Student: The target is an AsnC family transcriptional regulator from Halobacteria.

Target sequence: MSEVALDDIDRGILFLLQNDARNITIAEIAEGVNVAASTVRNRIEDMEENGVIEGYSPKIDYEKANYPLHVLFVCSASANEREKLAAGILDQHGVVDVREMLTSKRNIYVEVVATDTRDLTEITNEFTSIGFSIESSEIITNHYTRPWAEFEFEEAEN

Starting minibinder: SFSGYTFLELLQMFLTAQIKAQKVRKKMEEDDGEDGEELEEELRFLEEMIKELKVAINERIREKFQ

Computed backbone of the complex, before any changes:
């Protein structure tokens, strides 16, 4: 368990990483938060080890990656089985994201990518076979994200 | 032919029909035969529509991605 909450240096590091983790260098981060490069490396390692940073992944345009079918399935699973089913569904072909909700129905949202209708049908058949009830579906056309504004490092904090 | 529909409309129609067909199949498994012939006929219509939608959607995918 972490004893200490994140400080302004940690938050500034997170902000810069959320903006561009792939191209930013340790030196650039260190300049941005006004500390030594060794401090930045240690803070990043600490946040990775304690789970504040869960990992790094690219944002993917799946249509350009040849997965033109991009669908959000709204499913229901019983409360007793929900956690196990959610973990199992992440291992299924084509599943890229799973979110659990506290409601009694429509409590599992599964984001899926597929190459064609046969691929998509195989994926949805697997949902049924493991015990999910598919309630509805939505086609995903766009998504937009940005860094969390509370992580922004400002000169007033120095 | 589904020439008047967009790709997204076809995909939505396919997903809706597929979910409905799965619900009909579940009812048929639970039905003691009272509505079995009606359910079988509904399933046949849904499966035929799904088959046609698959062709139309996959054709649009091929045209778009070459």
């Amino acid at each position: 368990m972490s004893e200490v909450a994140l400080d302004d240096i940690d938050r500034g590091i997170l902000f810069l990483l959320q903006n561009d983790a792939r191209n930013i260098t340790i030196a650039e981060i260190a300049e941005g938060v006004n500390v030594a490069a060794s401090t930045v490396r240690n803070r990043i390692e600490d946040m990775e080890e304690n789970g504040v940073i869960e990992g790094y992944s690219p944002k993917i345009d799946y249509e350009k990656a040849n997965y033109p079918l991009h669908v959000l399935f709204v499913c229901s699973a019983s409360a007793n089985e929900r956690e196990k089913l959610a973990a199992g569904i992440l291992d299924q072909h084509g599943v890229v994201d799973v979110r659990e909700m506290l409601t009694s129905k429509r409590n599992i949202y599964v984001e899926v990518v597929a190459t064609d209708t046969r691929d998509l049908t195989e994926i949805t058949n697997e949902f049924t076979s493991i015990g999910f009830s598919i309630e509805s579906s939505e086609i995903i056309t766009n998504h937009y994200t940005r860094p969390w504004a509370e992580f922004e490092f400002e000169e007033a904090e120095n | 032919s589904f020439s008047g529909y967009t790709f997204l409309e076809l995909l939505q129609m396919f997903l809706t029909a597929q979910i409905k067909a799965q619900k009909v199949r579940k009812k048929m498994e639970e039905d003691d035969g009272e509505d079995g012939e009606e359910l079988e006929e509904e399933l046949r219509f849904l499966e035929e529509m799904i088959k046609e939608l698959k062709v139309a959607i996959n054709e649009r995918i091929r045209e778009k991605f070459q």

Tutor: Every structure and every effect on binding we discuss is predicted by computation, not measured.

Student: The first candidate carries p.Gln12Glu, in the binder's first helix. Gln12 only grazes the target's Ser137 and Ile139. What happens?

Tutor: It scores level with the parent, meaning the best design so far, which stays in place. Glu12 just brushes target Ile139. The position seems peripheral enough to accept a negative charge on a side chain of similar size.

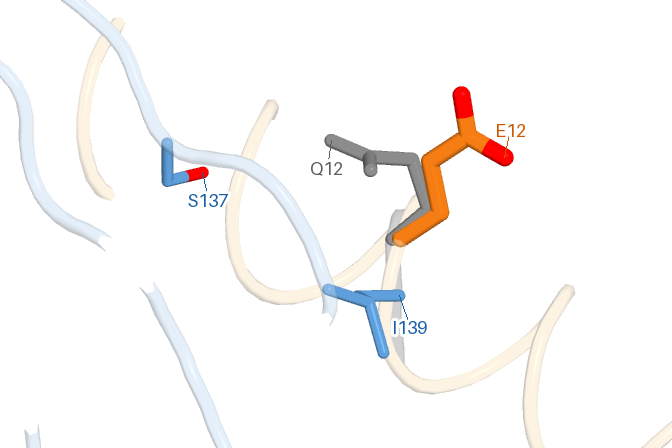
The p.Gln12Glu site near target Ser137 and Ile139, with the old side chain in gray, the new one in orange and target residues in blue. The close-ups each come from a single predicted structure, whose polar contacts are dashed; a bond that most other predictions lack is treated as absent in the text.

Student: What about p.Phe65Tyr? Phe65, at the end of the second helix, rests against the target's Glu63 and Pro68.

Tutor: The score hardly moves, so Phe65 stays. Tyrosine keeps the contact with target Pro68, reaches Asn66 and hydrogen-bonds to the backbone of Glu63. A bond at such an edge may gain little over bonding with water.

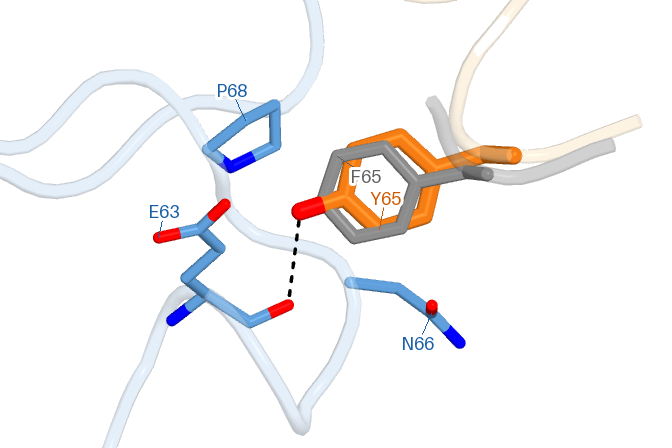
Close-up of p.Phe65Tyr with target Glu63, Asn66 and Pro68.

Student: In the first helix, Gln18 hydrogen-bonds to target Thr121. How does p.Gln18Ala fare?

Tutor: It ties with the parent and is not kept. Ala18 has no lasting contact with the target, and the binder's Phe14 loses touch with target Leu120. The glutamine's hydrogen bond apparently contributes little.

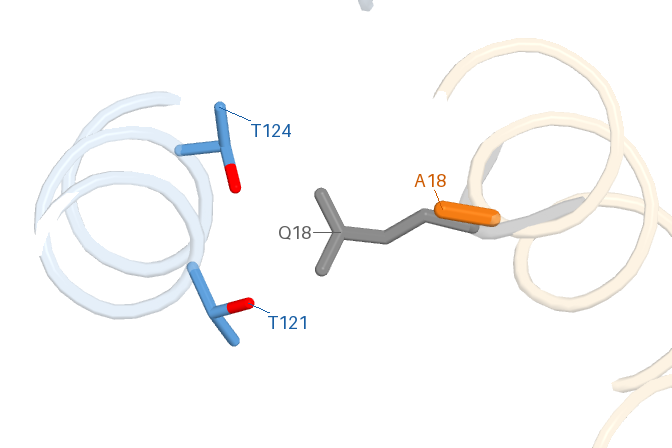
Close-up of p.Gln18Ala with target Thr121 and Thr124.

Student: One turn earlier, Phe14 lies against the target's Thr117 and Leu120. And p.Phe14Val?

Tutor: That scores below the parent, and the binder can no longer be placed reliably on the target. Valine is hydrophobic too, but it is probably too short to cover the surface the ring does, and its branched shape suits a helix less well.

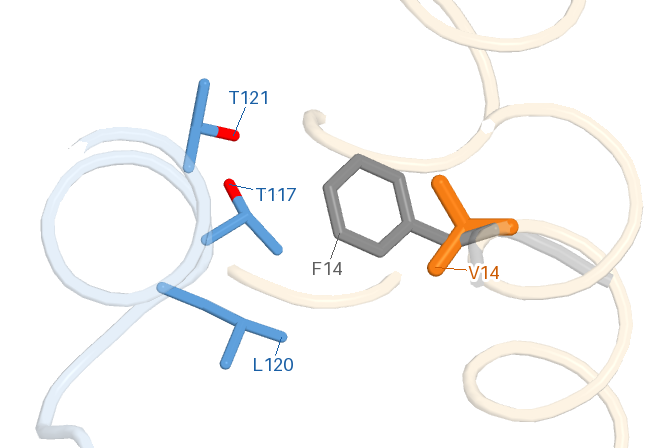
Close-up of p.Phe14Val with target Thr117, Leu120 and Thr121.

Student: Next come p.Phe14Asn, p.Ile19Ala and p.Lys54Trp together. Besides the Phe14 contacts, Ile19 meets the target's Ile134 and Ser136, and Lys54, in the second helix, leans on its Thr117.

Tutor: This candidate falls far below the parent, with no trustworthy binding arrangement. Two hydrophobic side chains give way to smaller ones while a bulky ring arrives at 54. Losing Phe14 is a plausible cause, given the valine result, but the three effects cannot be separated.

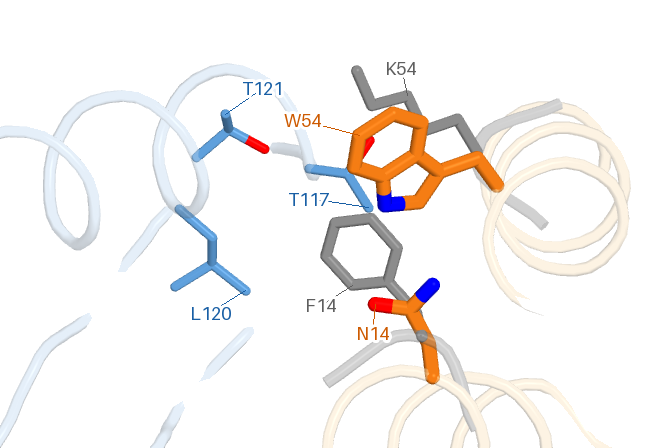
Close-up of p.Lys54Trp and p.Phe14Asn with target Thr117, Leu120 and Thr121.

Student: Gln22, in the first helix, skims the target's Thr124, Asn125, Thr128 and Ile134. What does p.Gln22His do?

Tutor: It scores above the parent and takes its place. His22 hydrogen-bonds to target Thr124 and nestles against Thr124, Asn125 and Thr128. Elsewhere, binder Ile19 gains target Ser137, while binder Ile61 loses target Asp116. A flat, polar ring likely suits this polar face of a target helix, offering both a packing surface and a hydrogen bond.

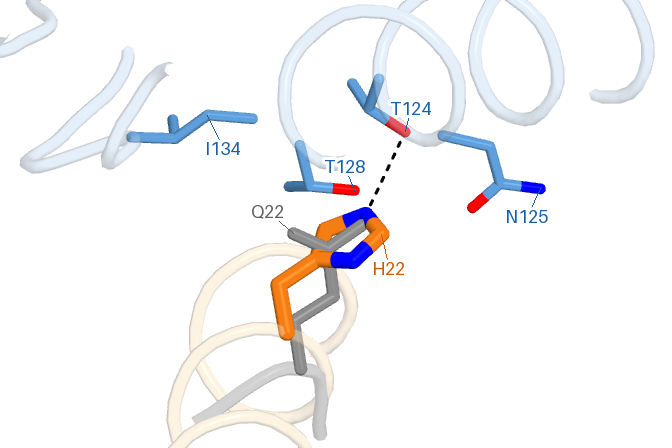
Close-up of p.Gln22His with target Thr124, Asn125, Thr128 and Ile134.

Student: Now take p.Phe7Lys, p.Phe14Asp and p.Lys64Asn. Phe7 sits on target Leu69, Phe14 on target Thr117 and Leu120, and Lys64 forms a salt bridge with target Glu63.

Tutor: The combination scores far below the parent, and where the binder sits becomes uncertain. Charges replace two rings that faced leucines, and the lysine needed for the salt bridge is gone. Burying charge against hydrocarbon is costly, though no single mutation can be blamed here.

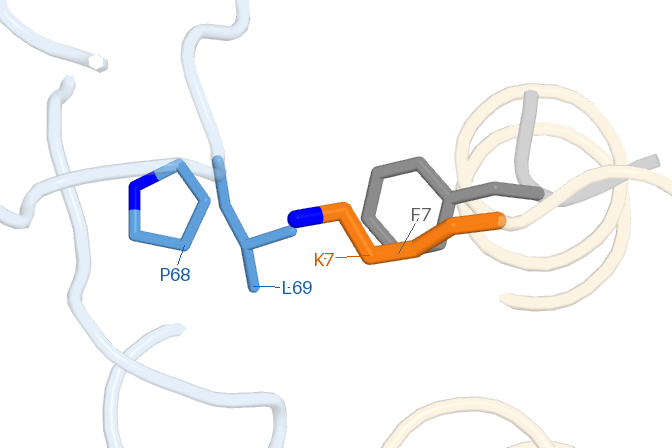
Close-up of p.Phe7Lys with target Pro68 and Leu69, the variant laid onto the earlier design's pose.

Student: How about p.Lys54Gly, where the lysine lies against target Thr117?

Tutor: It comes out above the parent and is carried forward. Gly54 makes only a glancing contact with target Thr117, and binder Ile61 regains target Asp116. Glycine usually destabilizes a helix, so the gain is surprising. Perhaps removing the long side chain lets the second helix settle more comfortably against the target.

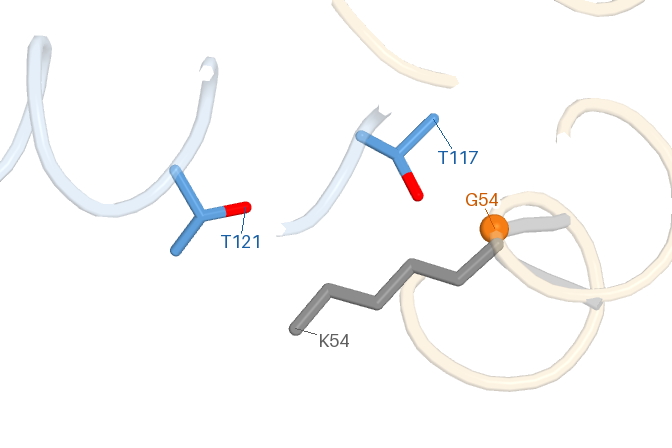
Close-up of p.Lys54Gly with target Thr117 and Thr121.

Student: The next candidate combines p.Gln18Leu, p.Ile57Thr and p.Phe65Glu. In the parent, Gln18 bonds to target Thr121, Ile57 touches target Thr117, and Phe65 rests on target Pro68.

Tutor: It scores above the parent, so all three are adopted. Leu18 fits against the target's Thr121 and Thr124, Thr57 still touches its Thr117, and Glu65 has no persistent partner.

The surroundings shift too. Binder His22 gains target Ile134, binder Lys23 lies along target Glu135, and the Gly54 backbone hydrogen-bonds to target Thr117. The binder's Leu8, Leu15 and Ile61 lose the target's Thr141, Ser137 and Asp116, respectively. Leucine meeting the threonines' methyl groups is an appealing explanation, but none of these mutations is tested alone.

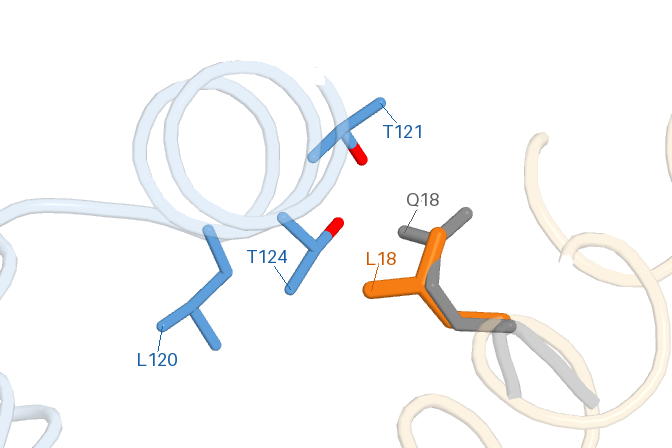
Close-up of p.Gln18Leu with target Leu120, Thr121 and Thr124.

Student: Ile19 now lies across the target's Ile134, Ser136 and Ser137. What comes of p.Ile19Phe?

Tutor: A score far below the parent's. Phe19 touches the target's Ile134 and Glu135 but neither serine. The binder's Leu18 and His22 both lose target Thr124, hydrogen bond included. The ring seems too bulky for this spot on the target's strand and may push the first helix out of position.

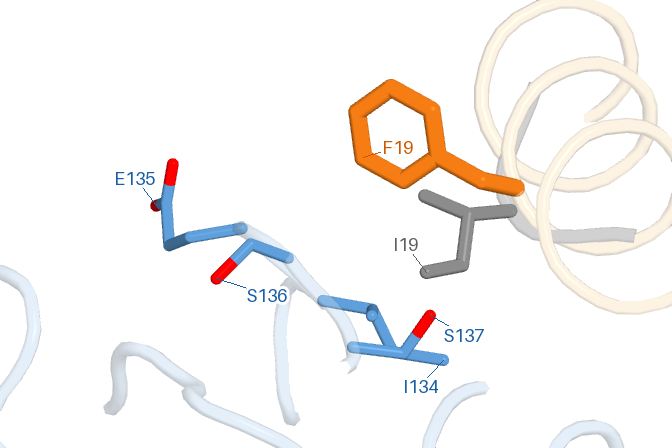
Close-up of p.Ile19Phe with target Ile134, Glu135, Ser136 and Ser137.

Student: In the second helix, Ile61 contacts the target's Pro68 and Leu69. What about p.Ile61Pro?

Tutor: The candidate ends up below the parent. Pro61 holds no consistent contact with the target, and a new salt bridge from binder Arg62 to target Glu63 does not make up the difference. Proline cannot donate a backbone hydrogen bond, so it probably distorts the helix as well as giving up the hydrophobic contact.

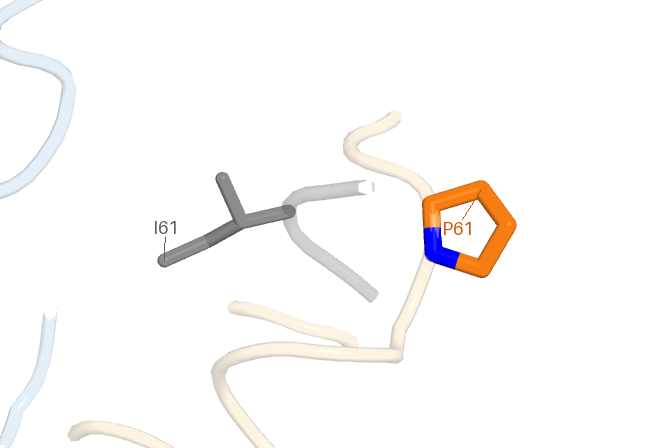
Close-up of p.Ile61Pro, with the old binder laid onto the new pose and no target residue near enough to draw.

Student: Then there are p.Leu18Tyr, p.Lys26Leu and p.Ile50Phe. Leu18 meets the target's Thr121 and Thr124, Lys26 hydrogen-bonds to its Ser133, and Ile50 grazes its Thr121.

Tutor: Together they score far below the parent, and no dependable pose emerges. Two larger rings may crowd the area around target Thr121, while leucine cannot make the lysine's hydrogen bond. Either could matter.

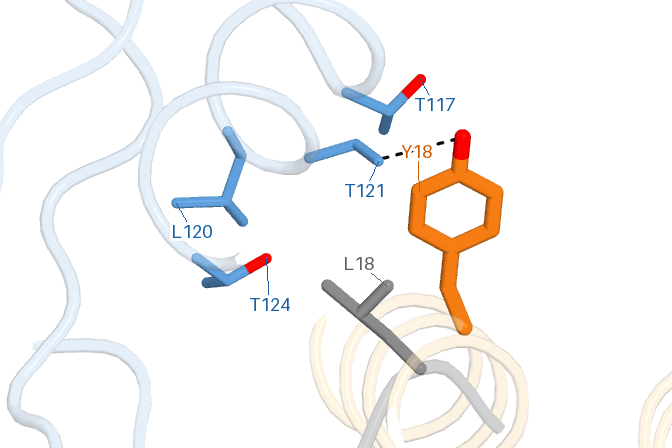
Close-up of p.Leu18Tyr with target Thr117, Leu120, Thr121 and Thr124.

Student: And p.Lys26Met alone, at that same link to target Ser133?

Tutor: It scores below the parent. Met26 turns to the target's Thr128 and Gly131 instead. Binder His22 leaves target Thr124 and Asn125 to hydrogen-bond with Thr128 and the Phe132 backbone, and binder Leu18 gains target Leu120. Methionine has the length but lacks a hydrogen-bond donor, which suggests the bond to Ser133 helps hold this end of the helix in place.

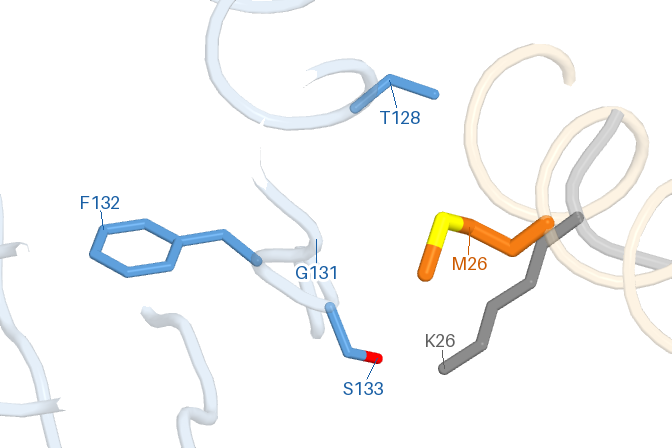
Close-up of p.Lys26Met with target Thr128, Gly131, Phe132 and Ser133.

Student: What if that lysine, bonded to target Ser133, undergoes p.Lys26Arg?

Tutor: The two score about evenly, and the parent keeps Lys26. Arg26 preserves the hydrogen bond to target Ser133. Set beside methionine, this points to a long side chain with a positively charged, hydrogen-bonding tip as what the position needs.

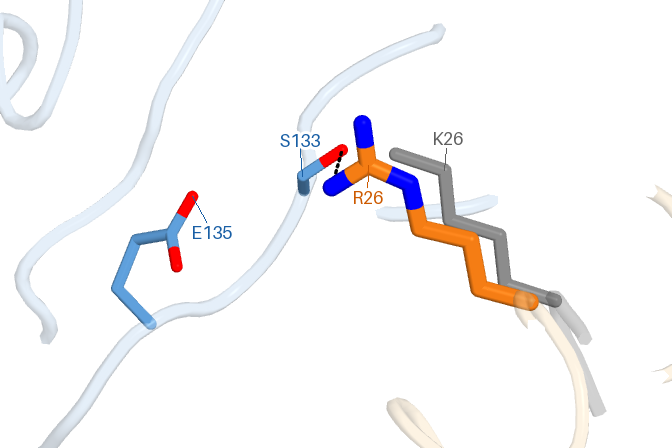
Close-up of p.Lys26Arg with target Ser133 and Glu135.

Student: Consider p.Leu8Asn, p.Ile50Val and p.Gly54Leu. Leu8 brushes target Ile139, Ile50 brushes target Thr121, and Gly54 bonds through its backbone to target Thr117.

Tutor: This set lands below the parent. Asn8 still grazes target Ile139, and Val50 drifts out of contact. Leu54 keeps the backbone bond and adds packing with the target's Thr117 and Arg118. However, binder Asn58 stops packing against target Thr117, and binder Ile61 trades target Pro68 for Asp116. Bulk at 54 may displace the helix, consistent with glycine's advantage over lysine, but the other two mutations could contribute.

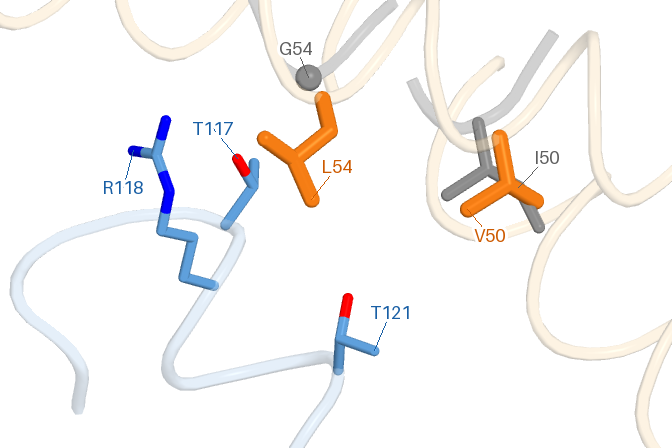
Close-up of p.Gly54Leu and p.Ile50Val with target Thr117, Arg118 and Thr121.

Student: How do p.Leu18Ala, p.Ile19Val and p.Lys26Leu do together? Leu18 covers the target's Thr121 and Thr124, Ile19 its Ile134, Ser136 and Ser137, and Lys26 bonds to its Ser133.

Tutor: They score far below the parent. Ala18 loses steady contact, Val19 retains only target Ile134, and Leu26 scarcely reaches target Ser133. Binder His22 swaps target Thr124 and Asn125 for a bond to the Ile134 backbone, while binder Leu15 regains target Ser137. Alanine was tolerated at 18 in the starting design, so the drop may come from the other two mutations, or from weakening several nearby contacts at once.

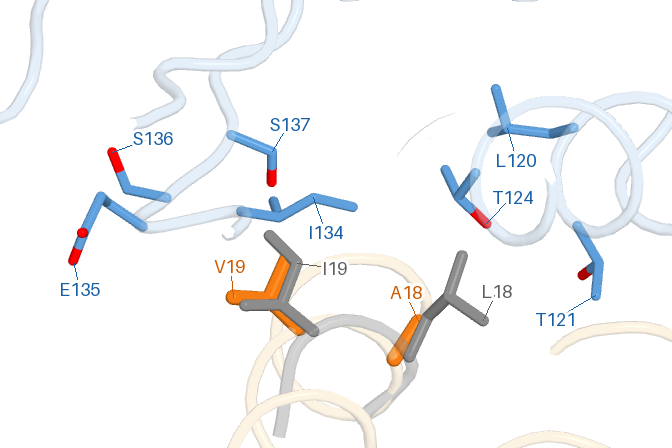
Close-up of p.Ile19Val and p.Leu18Ala with target Leu120, Thr121, Thr124 and Ile134 through Ser137.

Student: Gln12 is only just in touch with target Ile139. What is the result of p.Gln12Leu?

Tutor: Its score is below the parent's. Leu12 makes the same faint contact, while the distant binder His22 abandons target Thr124 and Asn125 for bonds to Thr128 and the Ile134 backbone. The local contacts do not explain this. Since glutamate was tolerated, the position may simply prefer a polar residue.

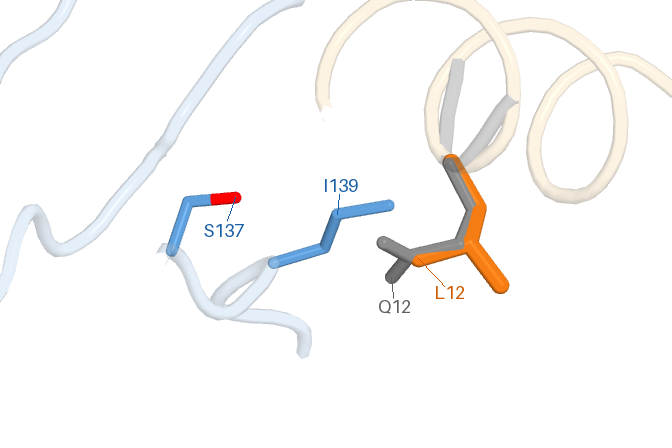
Close-up of p.Gln12Leu with target Ser137 and Ile139.

Student: Lys23 lies along target Glu135 and hydrogen-bonds to its backbone. What about p.Lys23His?

Tutor: The candidate scores below the parent. His23 bonds to the backbone of target Ile134 instead. Binder His22 again moves from target Thr124 and Asn125 to Thr128 and the Ile134 backbone, and binder Asn58 picks up target Asp116. Lysine's reach and positive charge probably suit the glutamate better than a shorter, mostly neutral ring does.

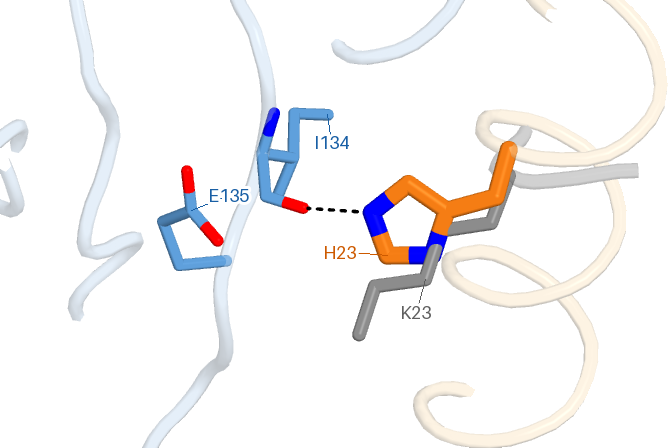
Close-up of p.Lys23His with target Ile134 and Glu135.

Student: And p.Phe7Trp, where the phenylalanine rests on target Leu69?

Tutor: It scores on a par with the parent, so Phe7 remains. Trp7 rests on the same leucine, and binder Asn58 gains target Asp116. There seems to be room for a larger ring, but no evident benefit.

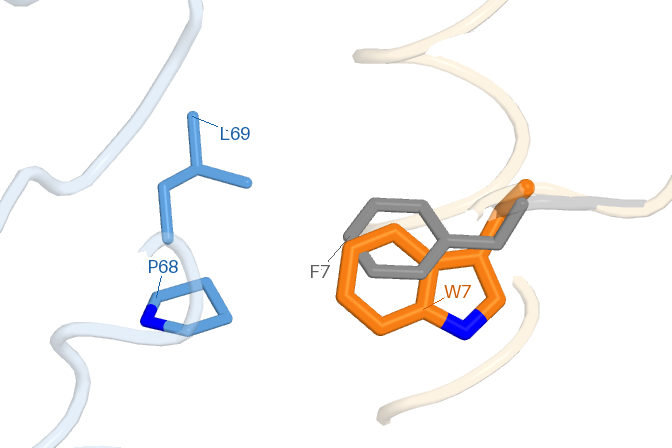
Close-up of p.Phe7Trp with target Pro68 and Leu69.

Student: Which design is best overall?

Tutor: The one carrying p.Gln22His, p.Lys54Gly, p.Gln18Leu, p.Ile57Thr and p.Phe65Glu. It scores far above the starting design, and its interface is predicted with confidence.

Final minibinder: SFSGYTFLELLQMFLTALIKAHKVRKKMEEDDGEDGEELEEELRFLEEMIKELGVATNERIREKEQ

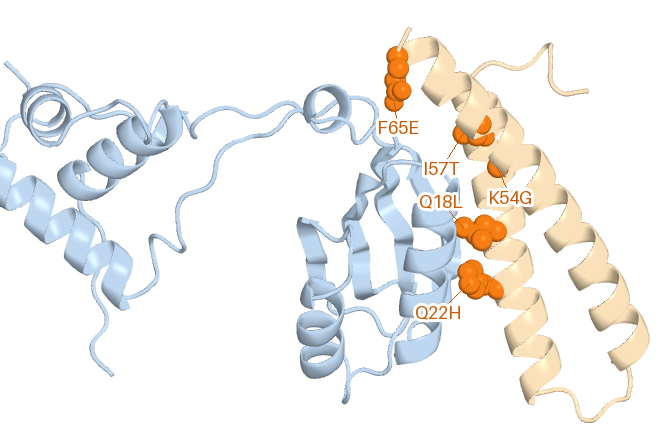
The whole final complex, with the target in pale blue, the binder in pale orange and side chains that differ from the start as orange spheres.

Student: So what does this target want from a binder?

Tutor: The predictions favor a hydrophobic stripe along the binder's first helix. Phe7 and Leu11 cover target Leu69, Phe14 meets target Thr117 and Leu120, and Leu15 meets target Val71, Phe73 and Ile139, though 11 and 15 are never varied. Size appears to matter: either phenylalanine or tryptophan at 7, a large ring at 14, and medium aliphatic side chains at 18 and especially 19.

Farther along, they favor polar partners: binder His22 bonded to target Thr124, Lys23 beside target Glu135, and lysine or arginine at 26 for target Ser133. Whenever a modelled complex loses that His22 bond, it scores below its parent.

On the second helix, the favored arrangement has binder Gly54, Thr57 and Asn58 around target Thr117, Ile61 against target Pro68 and Leu69, and Lys64 paired with target Glu63. Position 65 needs no ring.

They argue against shrinking Phe14, a ring at 19, proline at 61, histidine at 23, hydrophobic replacements at 12 or 26 and, less certainly, bulk at 54 or charge in the hydrophobic stripe.